# A nanobody against an Asp23/Gls24 family protein: design review

The nanobody covered a patch of helices and loops where charged side chains surrounded a few hydrophobic ones. This surface belonged to an Asp23/Gls24 family envelope stress response protein from Mogibacterium. All structures and binding effects described here were computed, and none was measured.

Target sequence: MQVLNKSHYGAINITKQVMNKLVLDELLKYEDIVFPCSQTGKPLKKGFFSGINELLSSIEIHEAANGTYIVFYIIVKFGESINEISNAIFDSIERDFEMFSLVKPVEIKACIKGVQAEHLTRRDVEVIRTNE

Starting nanobody: EVQLVESGGGLVQPGGSLRLSCAASGFTFFLQSMSWVRQAPGKGLEWVATIDHDGSSTDYVDSVKGRFTISRDNAKKSLYLQMNSLRAEDTAVYYCASISKILGEIQYRGQGTLVTVSS

The two are predicted to dock like this:
């Protein structure tokens, strides 16, 4: 795990919370066409009482010995290019990591669980970017 | 880097018109909704208008409905605000912005362009 602060248990938790918020912010820049969802494809919403906590469950950040892995789960609006959207989000996340002086994630994975038109249609498509 | 550069502000008499422009770069403009916000002297930011990523939906603060029109040209990576029937209370610095309605947050904002409506 990359930590901006000194190696301290509390500092590590704060850094992970910041990364989760950064990724969510990037997803919601595309909120007209990208809808955060659960690992099973259930649409998530900002809760009146829970705030953004439900939305954050669409994001998984995994720290491994060789670096950081990011996974996010989304539904995409019908008629939009999954590849263009995924790459735009990947570029934005990498830009944010650079701005915060973080090392690029080893891998960023977009899990497209559905396509939203008049009705929601289930999908299981993954778009992956790796940094060796 | 993300850049939003506003232009078209100036001094205009009440009842006049101005067209504001915003040139965008450094992000995928055609995938993001865009907004205009403004700040009158000595006041906080006020949301003015929003347009969806493809221009299919627009929304306006009540005080400008029927007078202002937001539009975009995705090929030119540009956002516009046509302001008609200008009033003294429209005097403000106008900012091109990207806003998350879900989060209630400004994600990108330009440096602004000053609009002064005065006799």
């Amino acid at each position: 795990m990359q930590v901006l602060n000194k190696s301290h248990y509390g500092a590590i938790n704060i850094t992970k919370q910041v990364m989760n918020k950064l990724v969510l912010d990037e997803l919601l820049k595309y909120e007209d066409i990208v809808f955060p969802c659960s690992q099973t494809g259930k649409p998530l919403k900002k809760g009146f009482f829970s705030g953004i906590n439900e939305l954050l469950s669409s994001i998984e950040i995994h720290e491994a010995a060789n670096g950081t892995y990011i996974v996010f789960y989304i539904i995409v609006k019908f008629g939009e290019s999954i590849n263009e959207i995924s790459n735009a989000i990947f570029d934005s996340i990498e830009r944010d990591f650079e701005m915060f002086s973080l090392v690029k994630p080893v891998e960023i994975k977009a899990c497209i669980k559905g396509v939203q038109a008049e009705h929601l249609t289930r999908r299981d498509v993954e778009v992956i970017r790796t940094n060796e | 880097e993300v850049q939003l550069v506003e232009s078209g502000g100036g001094l205009v008499q009440p009842g006049g018109s101005l067209r504001l422009s915003c040139a965008a770069s450094g992000f995928t403009f055609f995938l993001q909704s865009m907004s205009w916000v403004r700040q009158a002297p000595g006041k906080g930011l006020e949301w003015v208008a929003t347009i969806d990523h493809d221009g299919s939906s627009t929304d306006y603060v009540d005080s400008v409905k029927g007078r202002f029109t937001i539009s975009r040209d995705n090929a030119k990576k540009s956002l516009y605000l046509q302001m008609n029937s200008l009033r003294a209370e429209d005097t403000a610095v106008y900012y091109c912005a990207s806003i998350s309605k879900i989060l209630g947050e400004i994600q990108y904002r330009g440096q602004g362009t000053l609009v002064t409506v005065s006799s």

Residues are numbered sequentially along each chain, without an antibody scheme. Each variant was compared with the reference, the best design up to that point.

## CDR3 against the target's helix

Ile102→Trp was expected to hurt binding severely. The binder's Ile102 had rested against target Leu28 and Glu31, with backbone hydrogen bonds to Glu31 and Lys46. With tryptophan, no reliable complex emerged, perhaps because the large ring could not fit where the loop approached so closely.

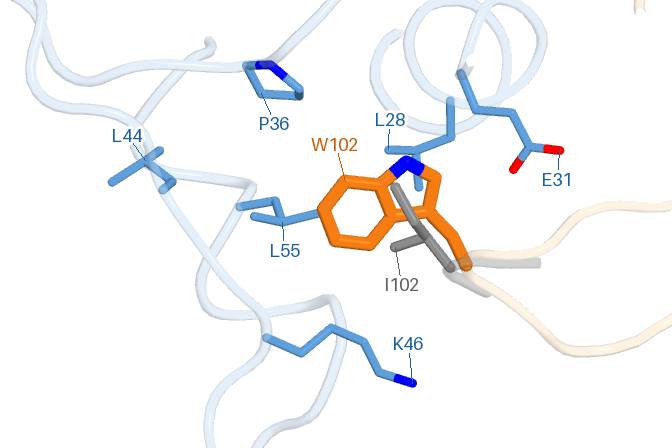
Ile102→Trp, with the old side chain in gray, the new one in orange, and target residues including Leu28, Glu31 and Lys46 in blue. Throughout, dashed lines are the polar contacts of just the one model drawn; the description keeps to bonds found in a majority of the models.

Tyr108→Phe was expected to make little difference, and the starting design remained the reference. The ring still lay against target Lys29 but lost its hydrogen bond to it, and the binder's His53 stopped packing against target Asp32. The hydroxyl appeared dispensable.

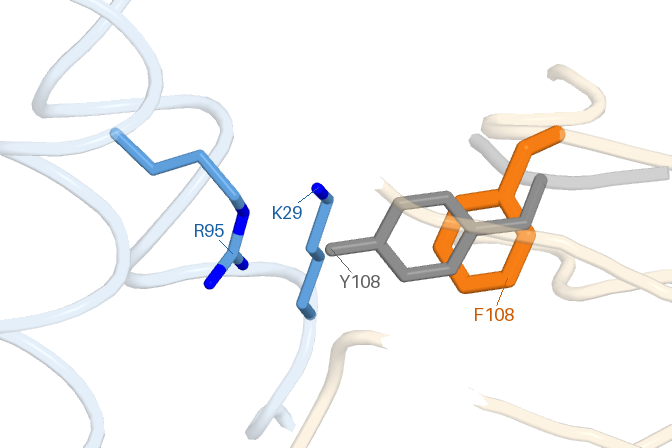
Tyr108→Phe beside target Lys29 and Arg95.

## The edge of CDR1

Phe30→Lys was expected to help greatly, and this variant became the reference. Phenylalanine had only grazed target Glu84, whereas lysine formed a salt bridge with it. A flexible, positive side chain probably suited this acidic neighbor better than an underused hydrophobic ring.

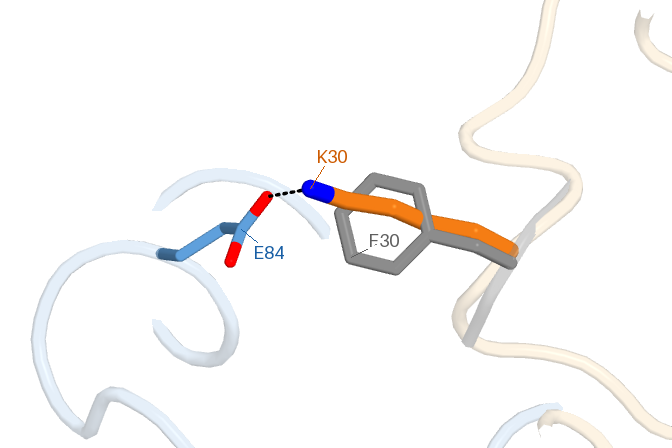
Phe30→Lys beside target Glu84.

## Contacts across the CDR loops

Together, Ile102→Leu + Gln107→Glu were expected to hurt badly. Ile102 had fitted against target Leu28 and Glu31, while Gln107 had touched target Lys29 and hydrogen-bonded to the backbone of Asp25. The variant could not be placed with confidence. Leucine's different branching or a new negative charge near Asp25 could have been responsible.

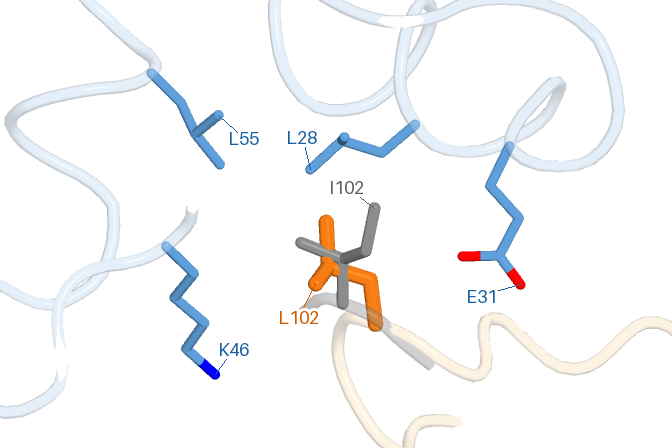
Ile102→Leu among target Leu28, Glu31, Lys46 and Leu55.

Leu31→Val + Leu103→His was also expected to hurt greatly. The binder's Leu31 had nestled among target Tyr30, Ile33 and Ile85, and its Leu103 had leaned on target Leu28. No dependable pose remained. Shortening one leucine and making the other polar plausibly weakened hydrophobic packing, though their effects could not be separated.

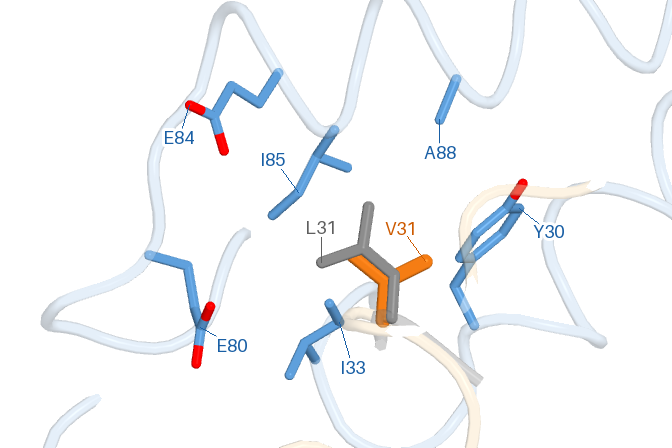
Leu31→Val with target residues including Tyr30, Ile33 and Ile85.

The pair Asp52→Ser + Ser100→Lys was expected to hurt substantially. Asp52 in CDR2 had sat near the like-charged target Asp32, and Ser100 had hydrogen-bonded to target Glu31. The variant's binding mode was uncertain. Any relief from repulsion may have been outweighed by putting a long lysine in serine's place.

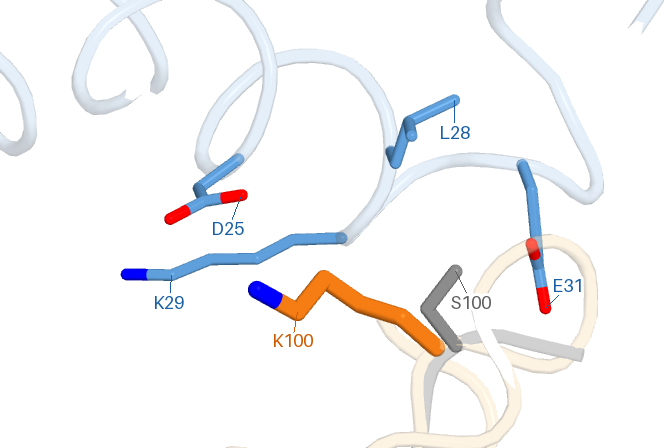
Ser100→Lys near target Asp25, Leu28, Lys29 and Glu31.

Leu31→Asp + Ser100→Thr was expected to hurt severely and gave no credible complex. Aspartate brought a charge to the hydrophobic cluster of target Tyr30, Ile33 and Ile85, where shedding water would be costly. Threonine kept a hydroxyl that might reach target Glu31, but its extra methyl group could also have contributed to the loss.

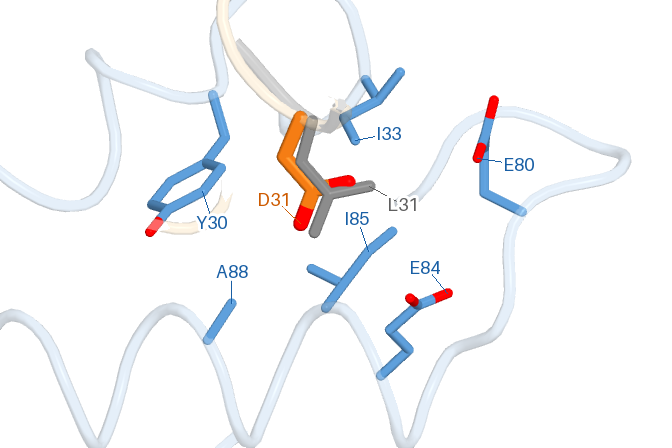
Leu31→Asp laid onto the reference pose, with target residues including Tyr30, Ile33 and Ile85.

## Facing the target's acidic loop

Ser33→Glu was expected to hurt a great deal. The serine had only brushed target Lys29 and Asp32, yet its replacement left no convincing pose. Repulsion from target Glu31 and Asp32 was a likely cause.

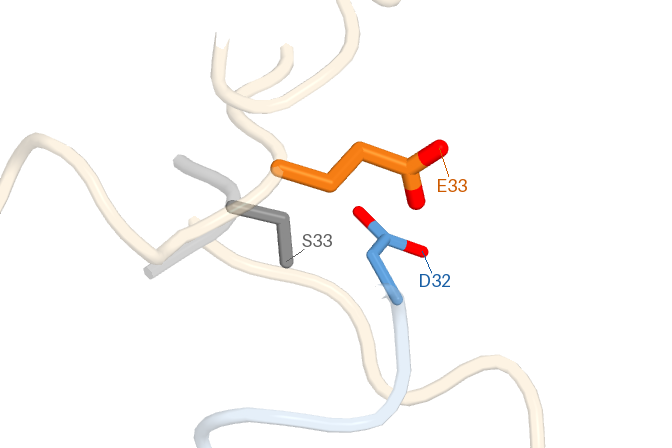
Ser33→Glu beside target Asp32.

On its own, Ser100→Gly was expected to hurt sharply. It removed the hydroxyl that had bonded to target Glu31, and the nanobody could no longer be positioned reliably. Both the missing bond and glycine's extra flexibility may have unsettled CDR3.

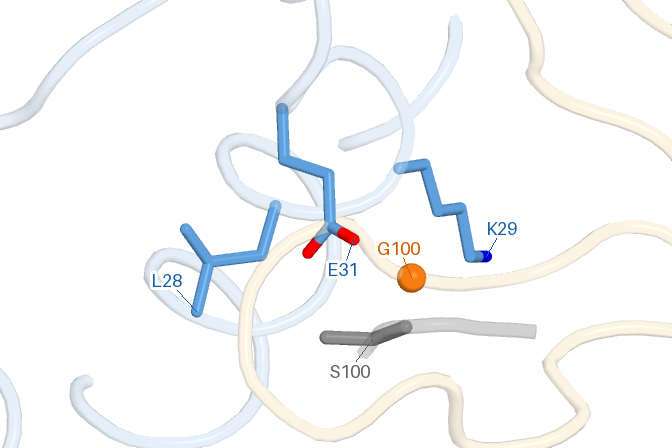
Ser100→Gly laid onto the reference pose, near target Leu28, Lys29 and Glu31.

With Ser33→Lys, binding was expected to stay about the same, so the mutation was not kept. Unlike serine, lysine lay against target Glu31 and formed a salt bridge with it. The binder's His53 also gained a hydrogen bond to target Asp32 and packing against Glu80. The site evidently tolerated positive charge better than negative, but the contacts did not explain the lack of benefit.

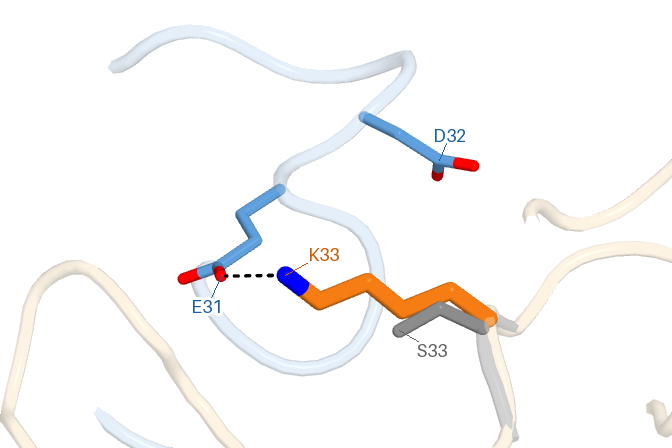
Ser33→Lys beside target Glu31 and Asp32.

Lys101→His + Ile102→Asn was expected to hurt heavily. Both original residues had made backbone hydrogen bonds to target Glu31, and the isoleucine had also covered target Leu28. No trustworthy pose was found. Asparagine would be a poor partner for leucine, although histidine might equally have disturbed the loop.

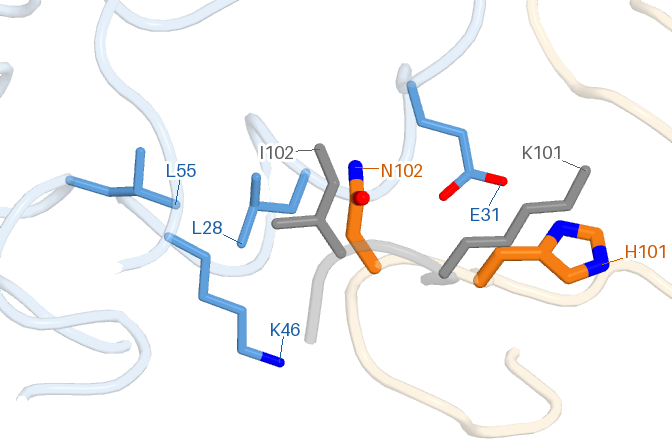
Lys101→His + Ile102→Asn near target Leu28, Glu31, Lys46 and Leu55.

## Around target Leu28, Lys29 and Tyr30

Phe27→Arg + Tyr108→Phe was expected to help, and both mutations joined Lys30 in the reference. Phe27 had skimmed target Arg95 and Tyr108 had bonded to target Lys29, but neither replacement held a steady contact. The binder's Thr28 gained packing against target Tyr30. Meanwhile, its Gln32 lost contact with Lys29, and its Gly26 and Ile102 lost backbone hydrogen bonds to Arg95 and Glu31, respectively.

These shifts did not readily explain the gain. The earlier neutral result for Tyr108→Phe pointed toward the arginine, but that mutation was never tried alone.

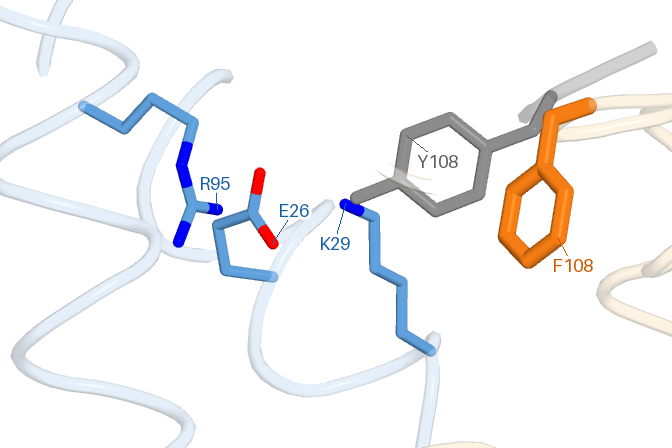
Tyr108→Phe near target Glu26, Lys29 and Arg95.

Leu31→Thr was expected to hurt greatly. In this reference, the leucine had contacted target Tyr30, Ile33, Glu84 and Ile85, and without it no well-defined complex formed. Valine, aspartate and threonine all offer less hydrophobic surface, suggesting that this site needed leucine's nonpolar bulk.

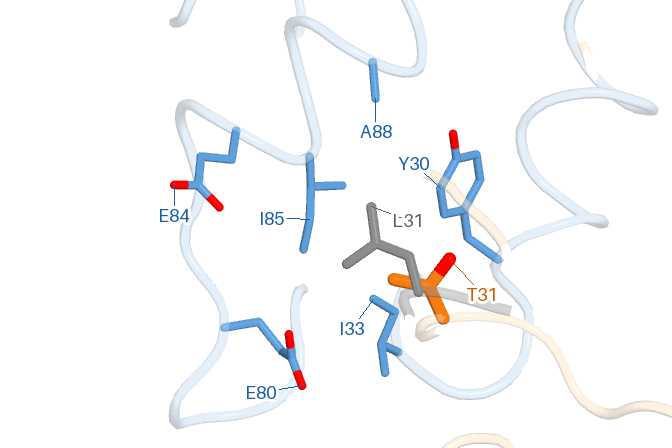
Leu31→Thr with target residues including Tyr30, Ile33, Glu84 and Ile85.

Gln107→Asn was expected to help and was carried into the reference. By this stage, the glutamine showed only packing against target Lys29, which asparagine preserved. The shorter amide may have fitted more easily, but the contacts offered no clear reason.

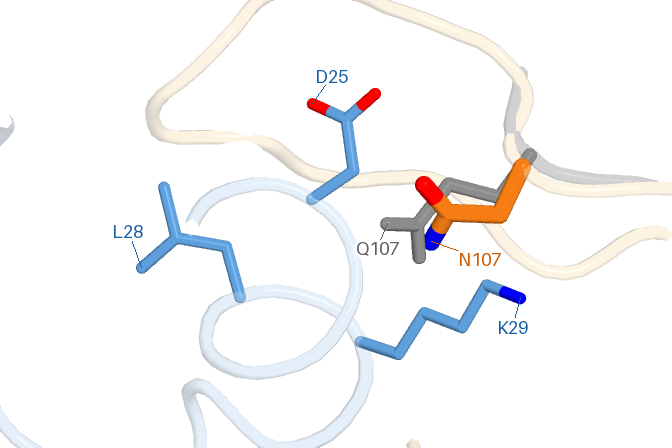
Gln107→Asn near target Asp25, Leu28 and Lys29.

Ile102→Ser was expected to hurt severely. Serine still touched target Leu28 and traded packing against Glu31 for backbone and side-chain hydrogen bonds to it. Elsewhere, the binder's Glu1 lost a salt bridge to target Arg95 and its Leu31 lost contact with Glu84, although its Glu105 no longer sat near the like-charged Asp25. The new hydrogen bonds apparently could not replace isoleucine's fit.

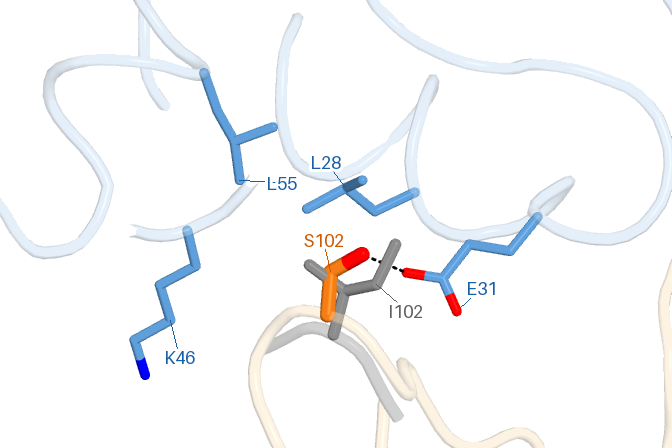
Ile102→Ser among target Leu28, Glu31, Lys46 and Leu55.

## The whole interface

The best design carried Phe27→Arg + Phe30→Lys + Gln107→Asn + Tyr108→Phe. Together, these mutations were expected to help greatly relative to the start, and the interface was predicted with confidence. In this model, Arg27 formed a salt bridge with target Asp91 and Phe108 rested on target Lys29, although neither contact had been steady when those mutations first entered together.

Final nanobody: EVQLVESGGGLVQPGGSLRLSCAASGRTFKLQSMSWVRQAPGKGLEWVATIDHDGSSTDYVDSVKGRFTISRDNAKKSLYLQMNSLRAEDTAVYYCASISKILGEINFRGQGTLVTVSS

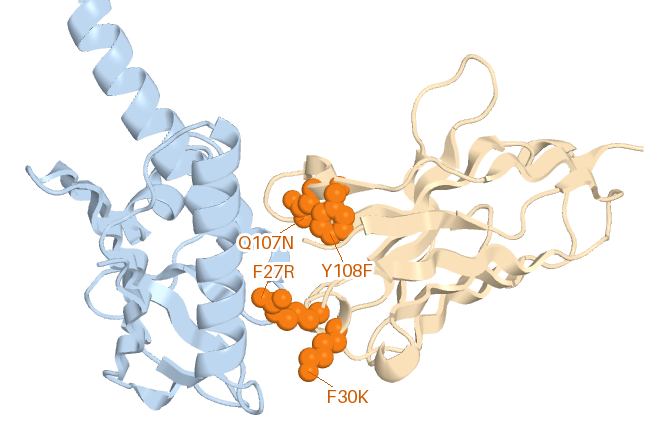
The final complex, with the target in pale blue, the binder in pale orange, and side chains that differ from the start as orange spheres.

The predictions favored two hydrophobic anchors on the binder: Leu31 against target Tyr30, Ile33 and Ile85, and Ile102 against target Leu28 and Glu31. They also favored a small hydrogen-bonding serine at position 100 facing target Glu31, lysine at 30 facing target Glu84, and a short, neutral amide at 107. Arginine at 27 and phenylalanine at 108 were favored as a pair. The binder's His53, Leu103 and Glu105 contacted target Asp32, Leu28 and Lys21, respectively, but their individual worth was not tested.

The predictions disfavored smaller or polar residues at either anchor, a bulky ring at 102, glycine at 100, and negative charge at 33 beside the target's acidic loop. Added salt bridges or hydrogen bonds did not guarantee better predicted binding, and preserving the hydrophobic anchors appeared to come first.